# Antibody Fv variants against a Pseudomonadota ferredoxin

Target, ferredoxin from Pseudomonadota: MYVILTSKPGQFRTELAPGMAQVEAYDYLFYGRKRAGFVVASIEHEVKVRVIDESADEPVVNLVPSKFLEKFDTLAAARAQLESLSHFGSMDIQLVKQ

Starting Fv, numbered sequentially along each chain: VH: QVQLQESGPGLVKPSETLSLTCTVSGFSISLNEWHWVRQAPGKGLEWLGVIFPMGETHYNTPFTSRLTISVDTSKNQFSLKLSSVTAADTAVYYCARQEGRSLPHWGQGTLVTVSS VL: EIVLTQSPDFQSVTPKEKVTITCRASQSVGNDLHWYQQKPDQSPKLLIKHASTLESGIPSRFSGSGSGTDFTLTINSLEAEDAATYYCQQNYKNQLTFGQGTKLEIK

Modelled complex:
Amino acid sequence: MYVILTSKPGQFRTELAPGMAQVEAYDYLFYGRKRAGFVVASIEHEVKVRVIDESADEPVVNLVPSKFLEKFDTLAAARAQLESLSHFGSMDIQLVKQ
Amino acid sequence: QVQLQESGPGLVKPSETLSLTCTVSGFSISLNEWHWVRQAPGKGLEWLGVIFPMGETHYNTPFTSRLTISVDTSKNQFSLKLSSVTAADTAVYYCARQEGRSLPHWGQGTLVTVSS
Amino acid sequence: EIVLTQSPDFQSVTPKEKVTITCRASQSVGNDLHWYQQKPDQSPKLLIKHASTLESGIPSRFSGSGSGTDFTLTINSLEAEDAATYYCQQNYKNQLTFGQGTKLEIK
Repeated sequence: MYVILTSKPGQFRTELAPGMAQVEAYDYLFYGRKRAGFVVASIEHEVKVRVIDESADEPVVNLVPSKFLEKFDTLAAARAQLESLSHFGSMDIQLVKQ
Repeated sequence: QVQLQESGPGLVKPSETLSLTCTVSGFSISLNEWHWVRQAPGKGLEWLGVIFPMGETHYNTPFTSRLTISVDTSKNQFSLKLSSVTAADTAVYYCARQEGRSLPHWGQGTLVTVSS
Repeated sequence: EIVLTQSPDFQSVTPKEKVTITCRASQSVGNDLHWYQQKPDQSPKLLIKHASTLESGIPSRFSGSGSGTDFTLTINSLEAEDAATYYCQQNYKNQLTFGQGTKLEIK
């Protein structure tokens, strides 16, 4: 099983939890500027994921149950979900693998 | 399965702001593009705009000065605000989920009437 | 802006007939052309994506063809429930557009 963890610069970041392993990471670029980060992670069992809200002066940690994350049966399915995000019109939207 | 539900006032006075919310269930709002489309009574479909993952927007050209689309990830919702409305903005408003380059998932639609 | 022009605007049709609806784009959209059915008081329903790919759950009497600027939706043996308005849609340039619609009614 795979999940996709999201982060947005200046707003929030999401950390891997025990029971997850990073498989791939991507930068989401909108006209050359990073607007988001995506981490495809394998997940062994349900865990609570740390989501750190950085929009205020002091970060706030939220614990989000992984049962609320979309689950993908294969790595290919997770990749396909991310790749669909670059397909609006002829806009310069890119996923750059790290 | 993905479900979309529009909500908001059905009546808006001229010159005021039309405000609608689309509540998404069965899928995370942060993993797709989301659209607003409207249909005036007896008329065709008119695309209004899209919100990309993490908040970027792109609007149909005639609406760029009046339209704001926003997302609230914590509520799994996205919203439409259309300012300075006239009777020409009377329509059924749909929210829709993009897959690839098409729109396979739509809300039921909500009629908004602009009238004194 | 890419303008999509459908023909005809309206057609009165008889069950079991073959029905053809066209969509012409003002410039090439490759295969980025999609077809929707809308029945009265309902949301649009995706029928065909990428010019010719049938959406899951859509009856095989529907088919799509074309590329570039000229596209066709075909209903091979019309059924009464196919009375609806049909729209084409493109998302090739940075403005998503719909055709003006084609209304099919049963004679």

All structures and changes in binding were predicted by computation, and none was checked by experiment.

## Round 1: VH Val50

With VH valine 50 to tyrosine, the predicted interaction suffered badly. Val50, in CDR-H2, had packed against target Phe88, and the variant could not be placed reliably on the target. The much larger ring probably left too little room for Phe88.

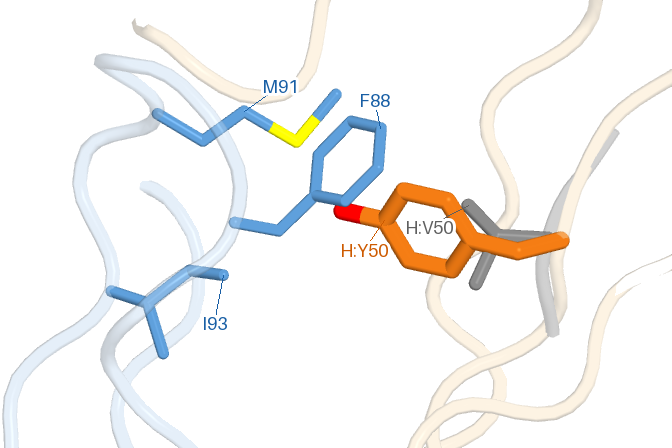
VH valine 50 to tyrosine, overlaid on the earlier pose, with the old side chain gray, the new one orange and target Phe88, Met91 and Ile93 blue. Here and below, any dashes link polar atoms that lie close in one sampled model; only those that persist from model to model count as bonds in the text.

## Round 2: VH Pro53 and VL Asn91

Binding was modelled for VH proline 53 to tryptophan with VL asparagine 91 to leucine, which hurt it severely. Pro53 had rested on target Leu85, while Asn91 touched target Phe88 and hydrogen-bonded to the Gly89 backbone. No dependable pose emerged. Either the added bulk or the loss of a polar side chain could have been responsible.

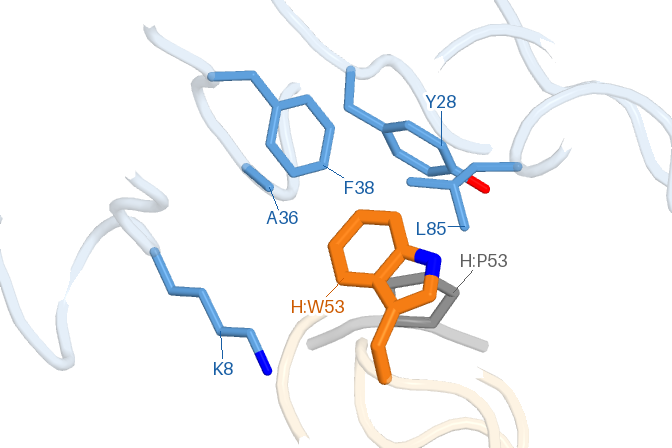
VH proline 53 to tryptophan, with target Tyr28, Phe38 and Leu85.

## Round 3: VH Phe27 and VL Tyr92

After VH phenylalanine 27 to arginine and VL tyrosine 92 to glutamine, predicted affinity stood far below that of the incumbent, still the starting design. Phe27 had lain against target Glu70 and Gln81, and Tyr92 had shared a backbone hydrogen bond with target Ser90. The variant's placement was too uncertain to show which mutation mattered.

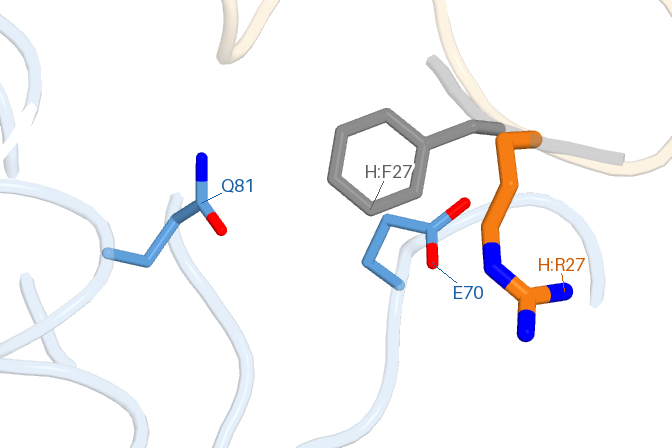
VH phenylalanine 27 to arginine, overlaid on the earlier pose, beside target Glu70 and Gln81.

## Round 4: VH Ser30 and VL Asn94

With VH serine 30 to aspartate and VL asparagine 94 to aspartate, predicted affinity rose, and both were carried forward. Ser30 had only grazed the target, whereas Asp30 formed a salt bridge with target Lys8. Asp94 gave up the asparagine's hydrogen bonds to target Ser90 and Met91. This round alone could not apportion the gain.

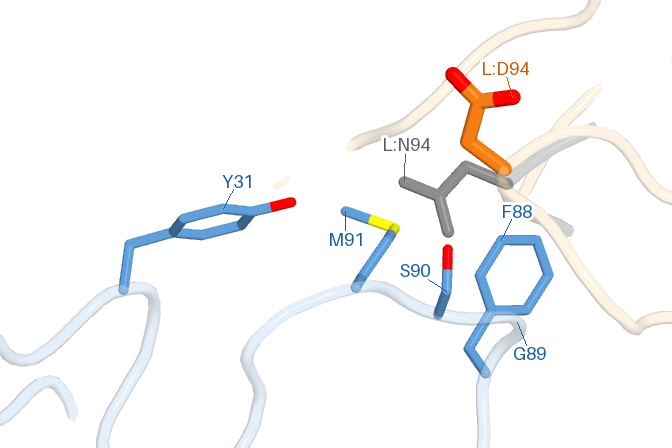
VL asparagine 94 to aspartate, near target Phe88, Ser90 and Met91.

## Round 5: VH Pro53 and VL Lys93

Changing VH proline 53 to arginine and VL lysine 93 to serine seemed to hurt modelled binding. Arg53 kept the contact with target Leu85 and reached Tyr28 and Phe38, but lost a backbone hydrogen bond to target Lys8. VL position 93 stayed peripheral, making the proline's replacement the likelier, though unproven, cause.

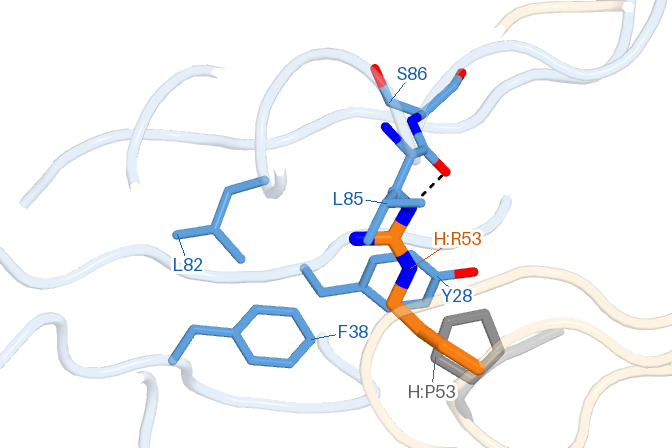
VH proline 53 to arginine, among target Tyr28, Phe38 and Leu85.

## Round 6: VH Asp30

With VH aspartate 30 to asparagine installed, the Fv was predicted to be a superior binder and became the incumbent. The salt bridge to target Lys8 disappeared, but VH Leu31 gained contact with target Phe72, VH Pro53 with target Tyr28, and the VL Lys93 backbone with target Ser90. The neutral amide may have allowed a better overall fit.

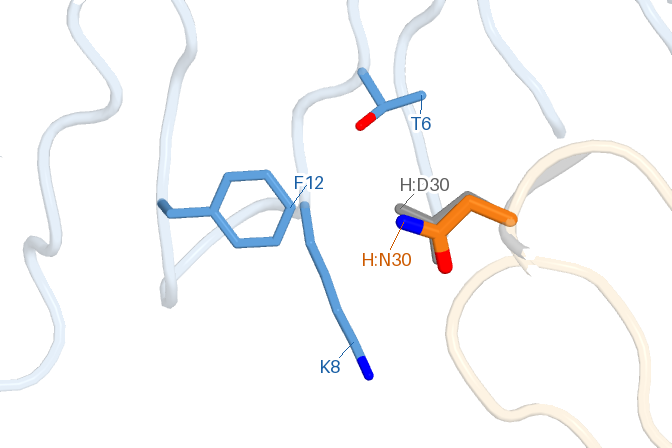
VH aspartate 30 to asparagine, beside target Thr6, Lys8 and Phe12.

## Round 7: VH Pro53 and Glu56

The computed interaction suffered greatly from VH proline 53 to phenylalanine with VH glutamate 56 to serine. Phe53 added packing against target Ala36 and Phe38, but the short serine lost the glutamate's salt bridge to target Arg35 and most of its contact with Phe30. The extra packing apparently could not compensate, or the ring was itself disruptive.

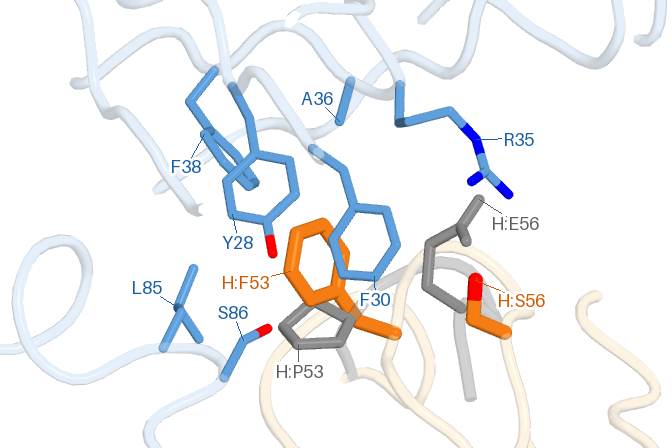
VH proline 53 to phenylalanine and glutamate 56 to serine, with target Phe30, Arg35, Phe38 and Leu85.

## Round 8: VL Asp94

Binding was computed for VL aspartate 94 to asparagine, which weakened it, so Asp94 stayed. The amide restored hydrogen bonds to target Ser90 and Met91. However, VH Leu31 lost target Glu70 and Phe72, and VH Met54 moved from target Lys8 toward Tyr28, Phe30 and Arg35. These distant shifts may have outweighed the local gain.

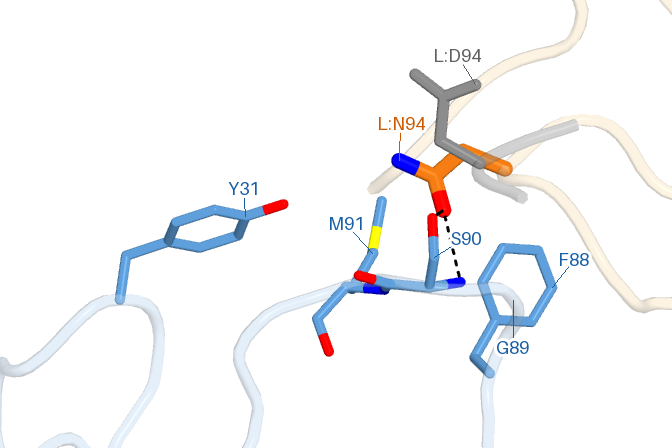
VL aspartate 94 to asparagine, near target Phe88, Ser90 and Met91.

## Round 9: VH Met54

Predicted affinity after VH methionine 54 to phenylalanine stood about level with that of the incumbent, which was retained. The ring kept the methionine's contacts with target Thr6, Lys8, Phe12 and Ala36 and added Phe38, while VH Leu31 lost target Phe72. Either hydrophobic side chain appeared to suit this patch.

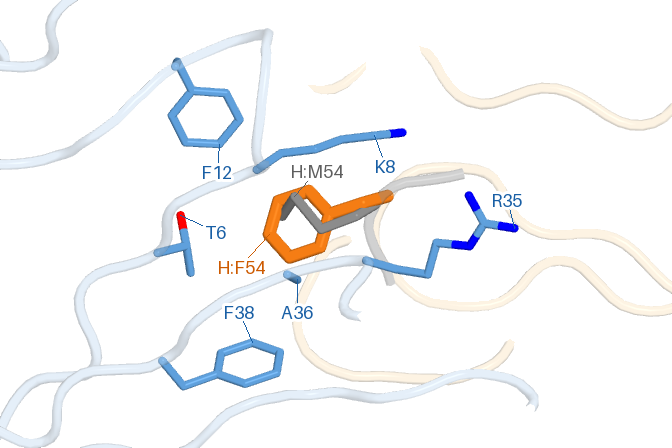
VH methionine 54 to phenylalanine, with target Thr6, Lys8, Phe12, Ala36 and Phe38.

## Round 10: VH Glu99 and Gly100

With VH glutamate 99 to tyrosine and VH glycine 100 to tyrosine, expected affinity rose, and both were kept. These CDR-H3 positions had made little contact before. Now Tyr99 lay against target Gln81 and Ser84, while Tyr100 covered target Glu83, Ser84 and His87 and hydrogen-bonded to the Ala80 backbone. VH Arg97 also gained a hydrogen bond to target Gln81. Together, the rings probably helped by burying more of this helix.

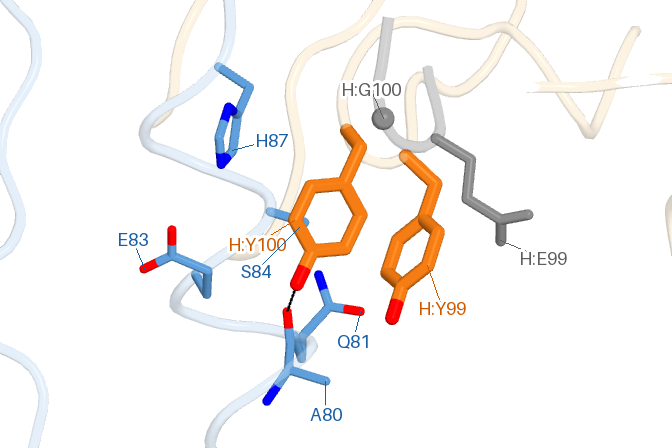
VH glutamate 99 to tyrosine and glycine 100 to tyrosine, along target Ala80, Gln81, Glu83, Ser84 and His87.

## Round 11: VH Phe52

The VH phenylalanine 52 to tyrosine mutation seemed to hurt predicted binding severely. The ring still met target Phe30, Met91 and Ile93 but lost target Phe88, as did VH His35, Trp47 and Val50. Adding a hydroxyl to this hydrophobic cluster probably disturbed the pocket around Phe88.

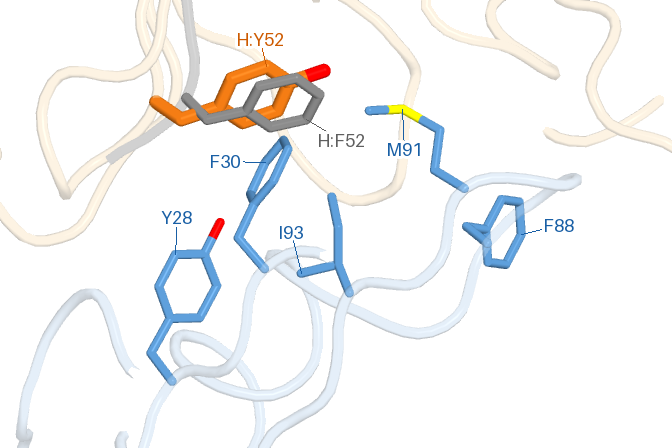
VH phenylalanine 52 to tyrosine, among target Phe30, Phe88, Met91 and Ile93.

## Round 12: VL Asp94

With VL aspartate 94 to asparagine installed, the Fv was predicted to bind better and replaced the incumbent. Asn94 again hydrogen-bonded to target Ser90 and Met91, which the aspartate had only brushed, and VH Asn30 gained a hydrogen bond to target Lys8. The same mutation had lost in round 8, so its value apparently depended on the CDR-H3 tyrosines added since.

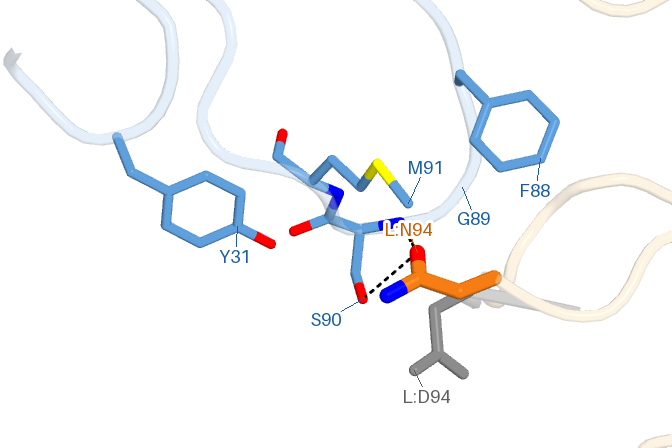
VL aspartate 94 to asparagine, beside target Gly89, Ser90 and Met91.

## Round 13: VH Met54 and VL Asn94

The modelled interaction suffered heavily from VH methionine 54 to tyrosine with VL asparagine 94 to leucine. Position 54 moved from target Tyr28, Phe30 and Arg35 to the patch around Thr6 and Lys8, and VH Asn30 and Pro53 lost their hydrogen bonds to that lysine. Leu94 touched target Phe88 and Met91 but could not replace the amide's hydrogen bonds. Either set of polar losses could have contributed.

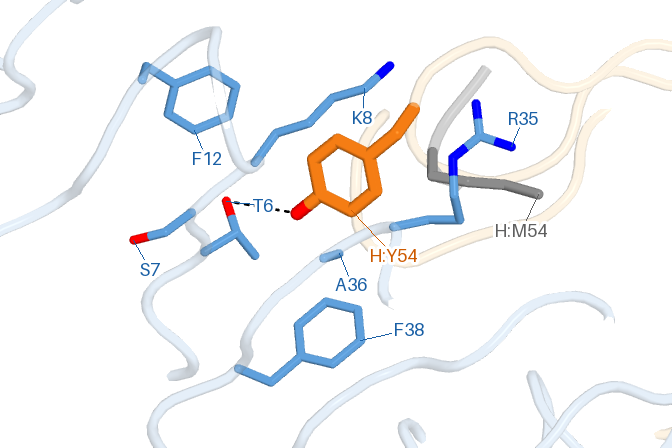
VH methionine 54 to tyrosine, with target Thr6, Lys8, Phe12 and Phe38.

## Round 14: VH His58 and VL Asn91

Binding was predicted for VH histidine 58 to phenylalanine with VL asparagine 91 to aspartate, which hurt it greatly. Phe58 kept target Met91 but lost Phe88. Asp91 still hydrogen-bonded to target Gly89, though no longer backbone to backbone. Placing a charge against target Phe88 may have been costly, but neither mutation was tested alone.

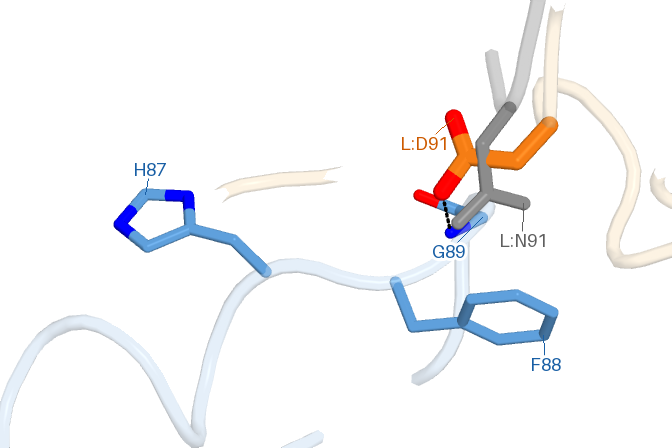
VL asparagine 91 to aspartate, beside target His87, Phe88 and Gly89.

## Round 15: VH Tyr100

After VH tyrosine 100 to proline, computed affinity stood far below the incumbent's. Proline made no lasting contact where the tyrosine had covered target Glu83, Ser84 and His87, and VH Gln98 lost its hydrogen bond to the His87 backbone. Besides removing the aromatic ring, the mutation may have reshaped CDR-H3.

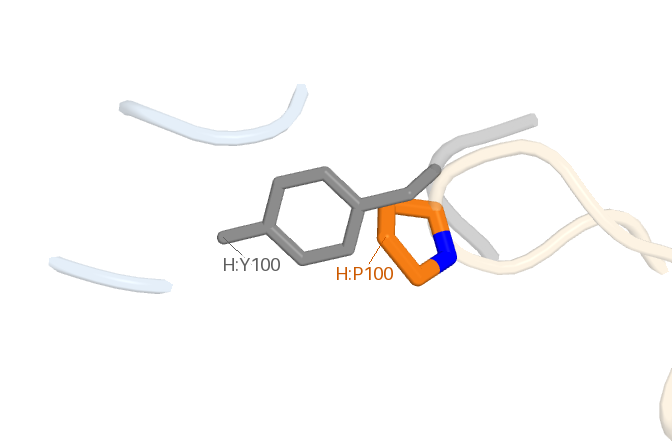
VH tyrosine 100 to proline, with the old binder overlaid on the new pose and no target residue near enough to draw.

## Round 16: VH Phe52 and Arg101

With VH phenylalanine 52 to tyrosine and VH arginine 101 to leucine, predicted affinity fell steeply. Tyr52 lost target Phe30 and Ile93. Leu101 scarcely reached target His87 and lacked the arginine's hydrogen bond to the Gly89 backbone. Because Tyr52 alone had already fared very poorly, the leucine's share remained unclear.

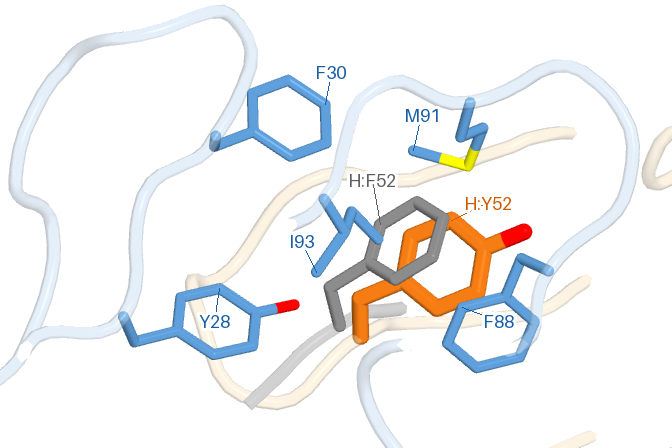
VH phenylalanine 52 to tyrosine, with target Tyr28, Phe30, Phe88, Met91 and Ile93.

## Round 17: VL Lys93

The VL lysine 93 to tyrosine mutation seemed to do essentially nothing to predicted binding and was not kept. Both residues only skimmed target Gly89 and Ser90, suggesting that this side chain mattered little.

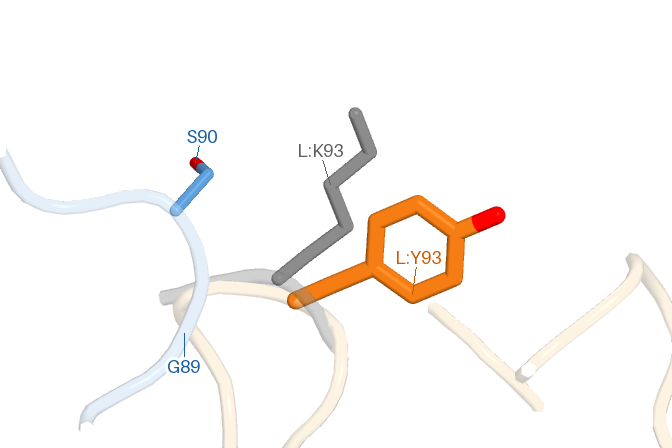
VL lysine 93 to tyrosine, near target Gly89 and Ser90.

## The best design and what the predictions favored

The round 12 variant ranked highest: VH: QVQLQESGPGLVKPSETLSLTCTVSGFSINLNEWHWVRQAPGKGLEWLGVIFPMGETHYNTPFTSRLTISVDTSKNQFSLKLSSVTAADTAVYYCARQYYRSLPHWGQGTLVTVSS VL: EIVLTQSPDFQSVTPKEKVTITCRASQSVGNDLHWYQQKPDQSPKLLIKHASTLESGIPSRFSGSGSGTDFTLTINSLEAEDAATYYCQQNYKNQLTFGQGTKLEIK

It differed from the start by VH serine 30 to asparagine, glutamate 99 to tyrosine and glycine 100 to tyrosine. Its interface was confidently modelled, and its predicted binding was far better than the starting design's.

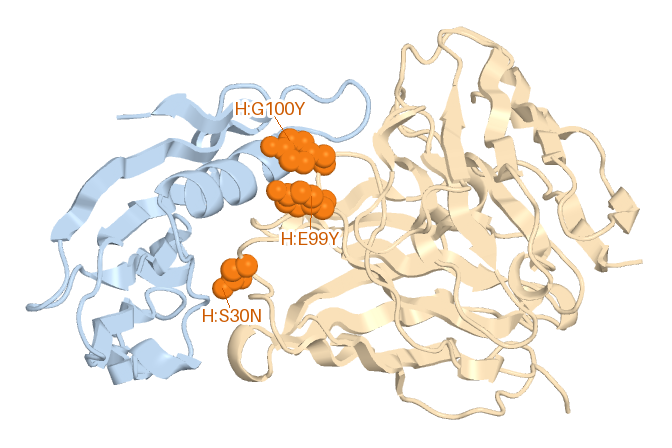
The final complex, with the target pale blue, the Fv pale orange and side chains that differ from the start as orange spheres.

The predictions favored a close-fitting pocket for target Phe88, lined by VH His35, Trp47, a small Val50, a nonpolar Phe52 and His58. Beside it, they favored neutral amides at VL 91 and 94 for hydrogen bonding to the target's Gly89 to Met91 loop, although Asn94 beat aspartate only once VH Tyr99 and Tyr100 covered the neighboring helix. Asparagine was preferred to aspartate at VH 30, and the best design kept the acidic VH Glu56 opposite target Arg35.

VH 54 accepted methionine or phenylalanine, and VL 93 lysine or tyrosine. The clearest things to avoid were tyrosine at VH 50 or 52 and proline at VH 100. Large replacements for VH Pro53 were also disfavored, though each came with a second mutation.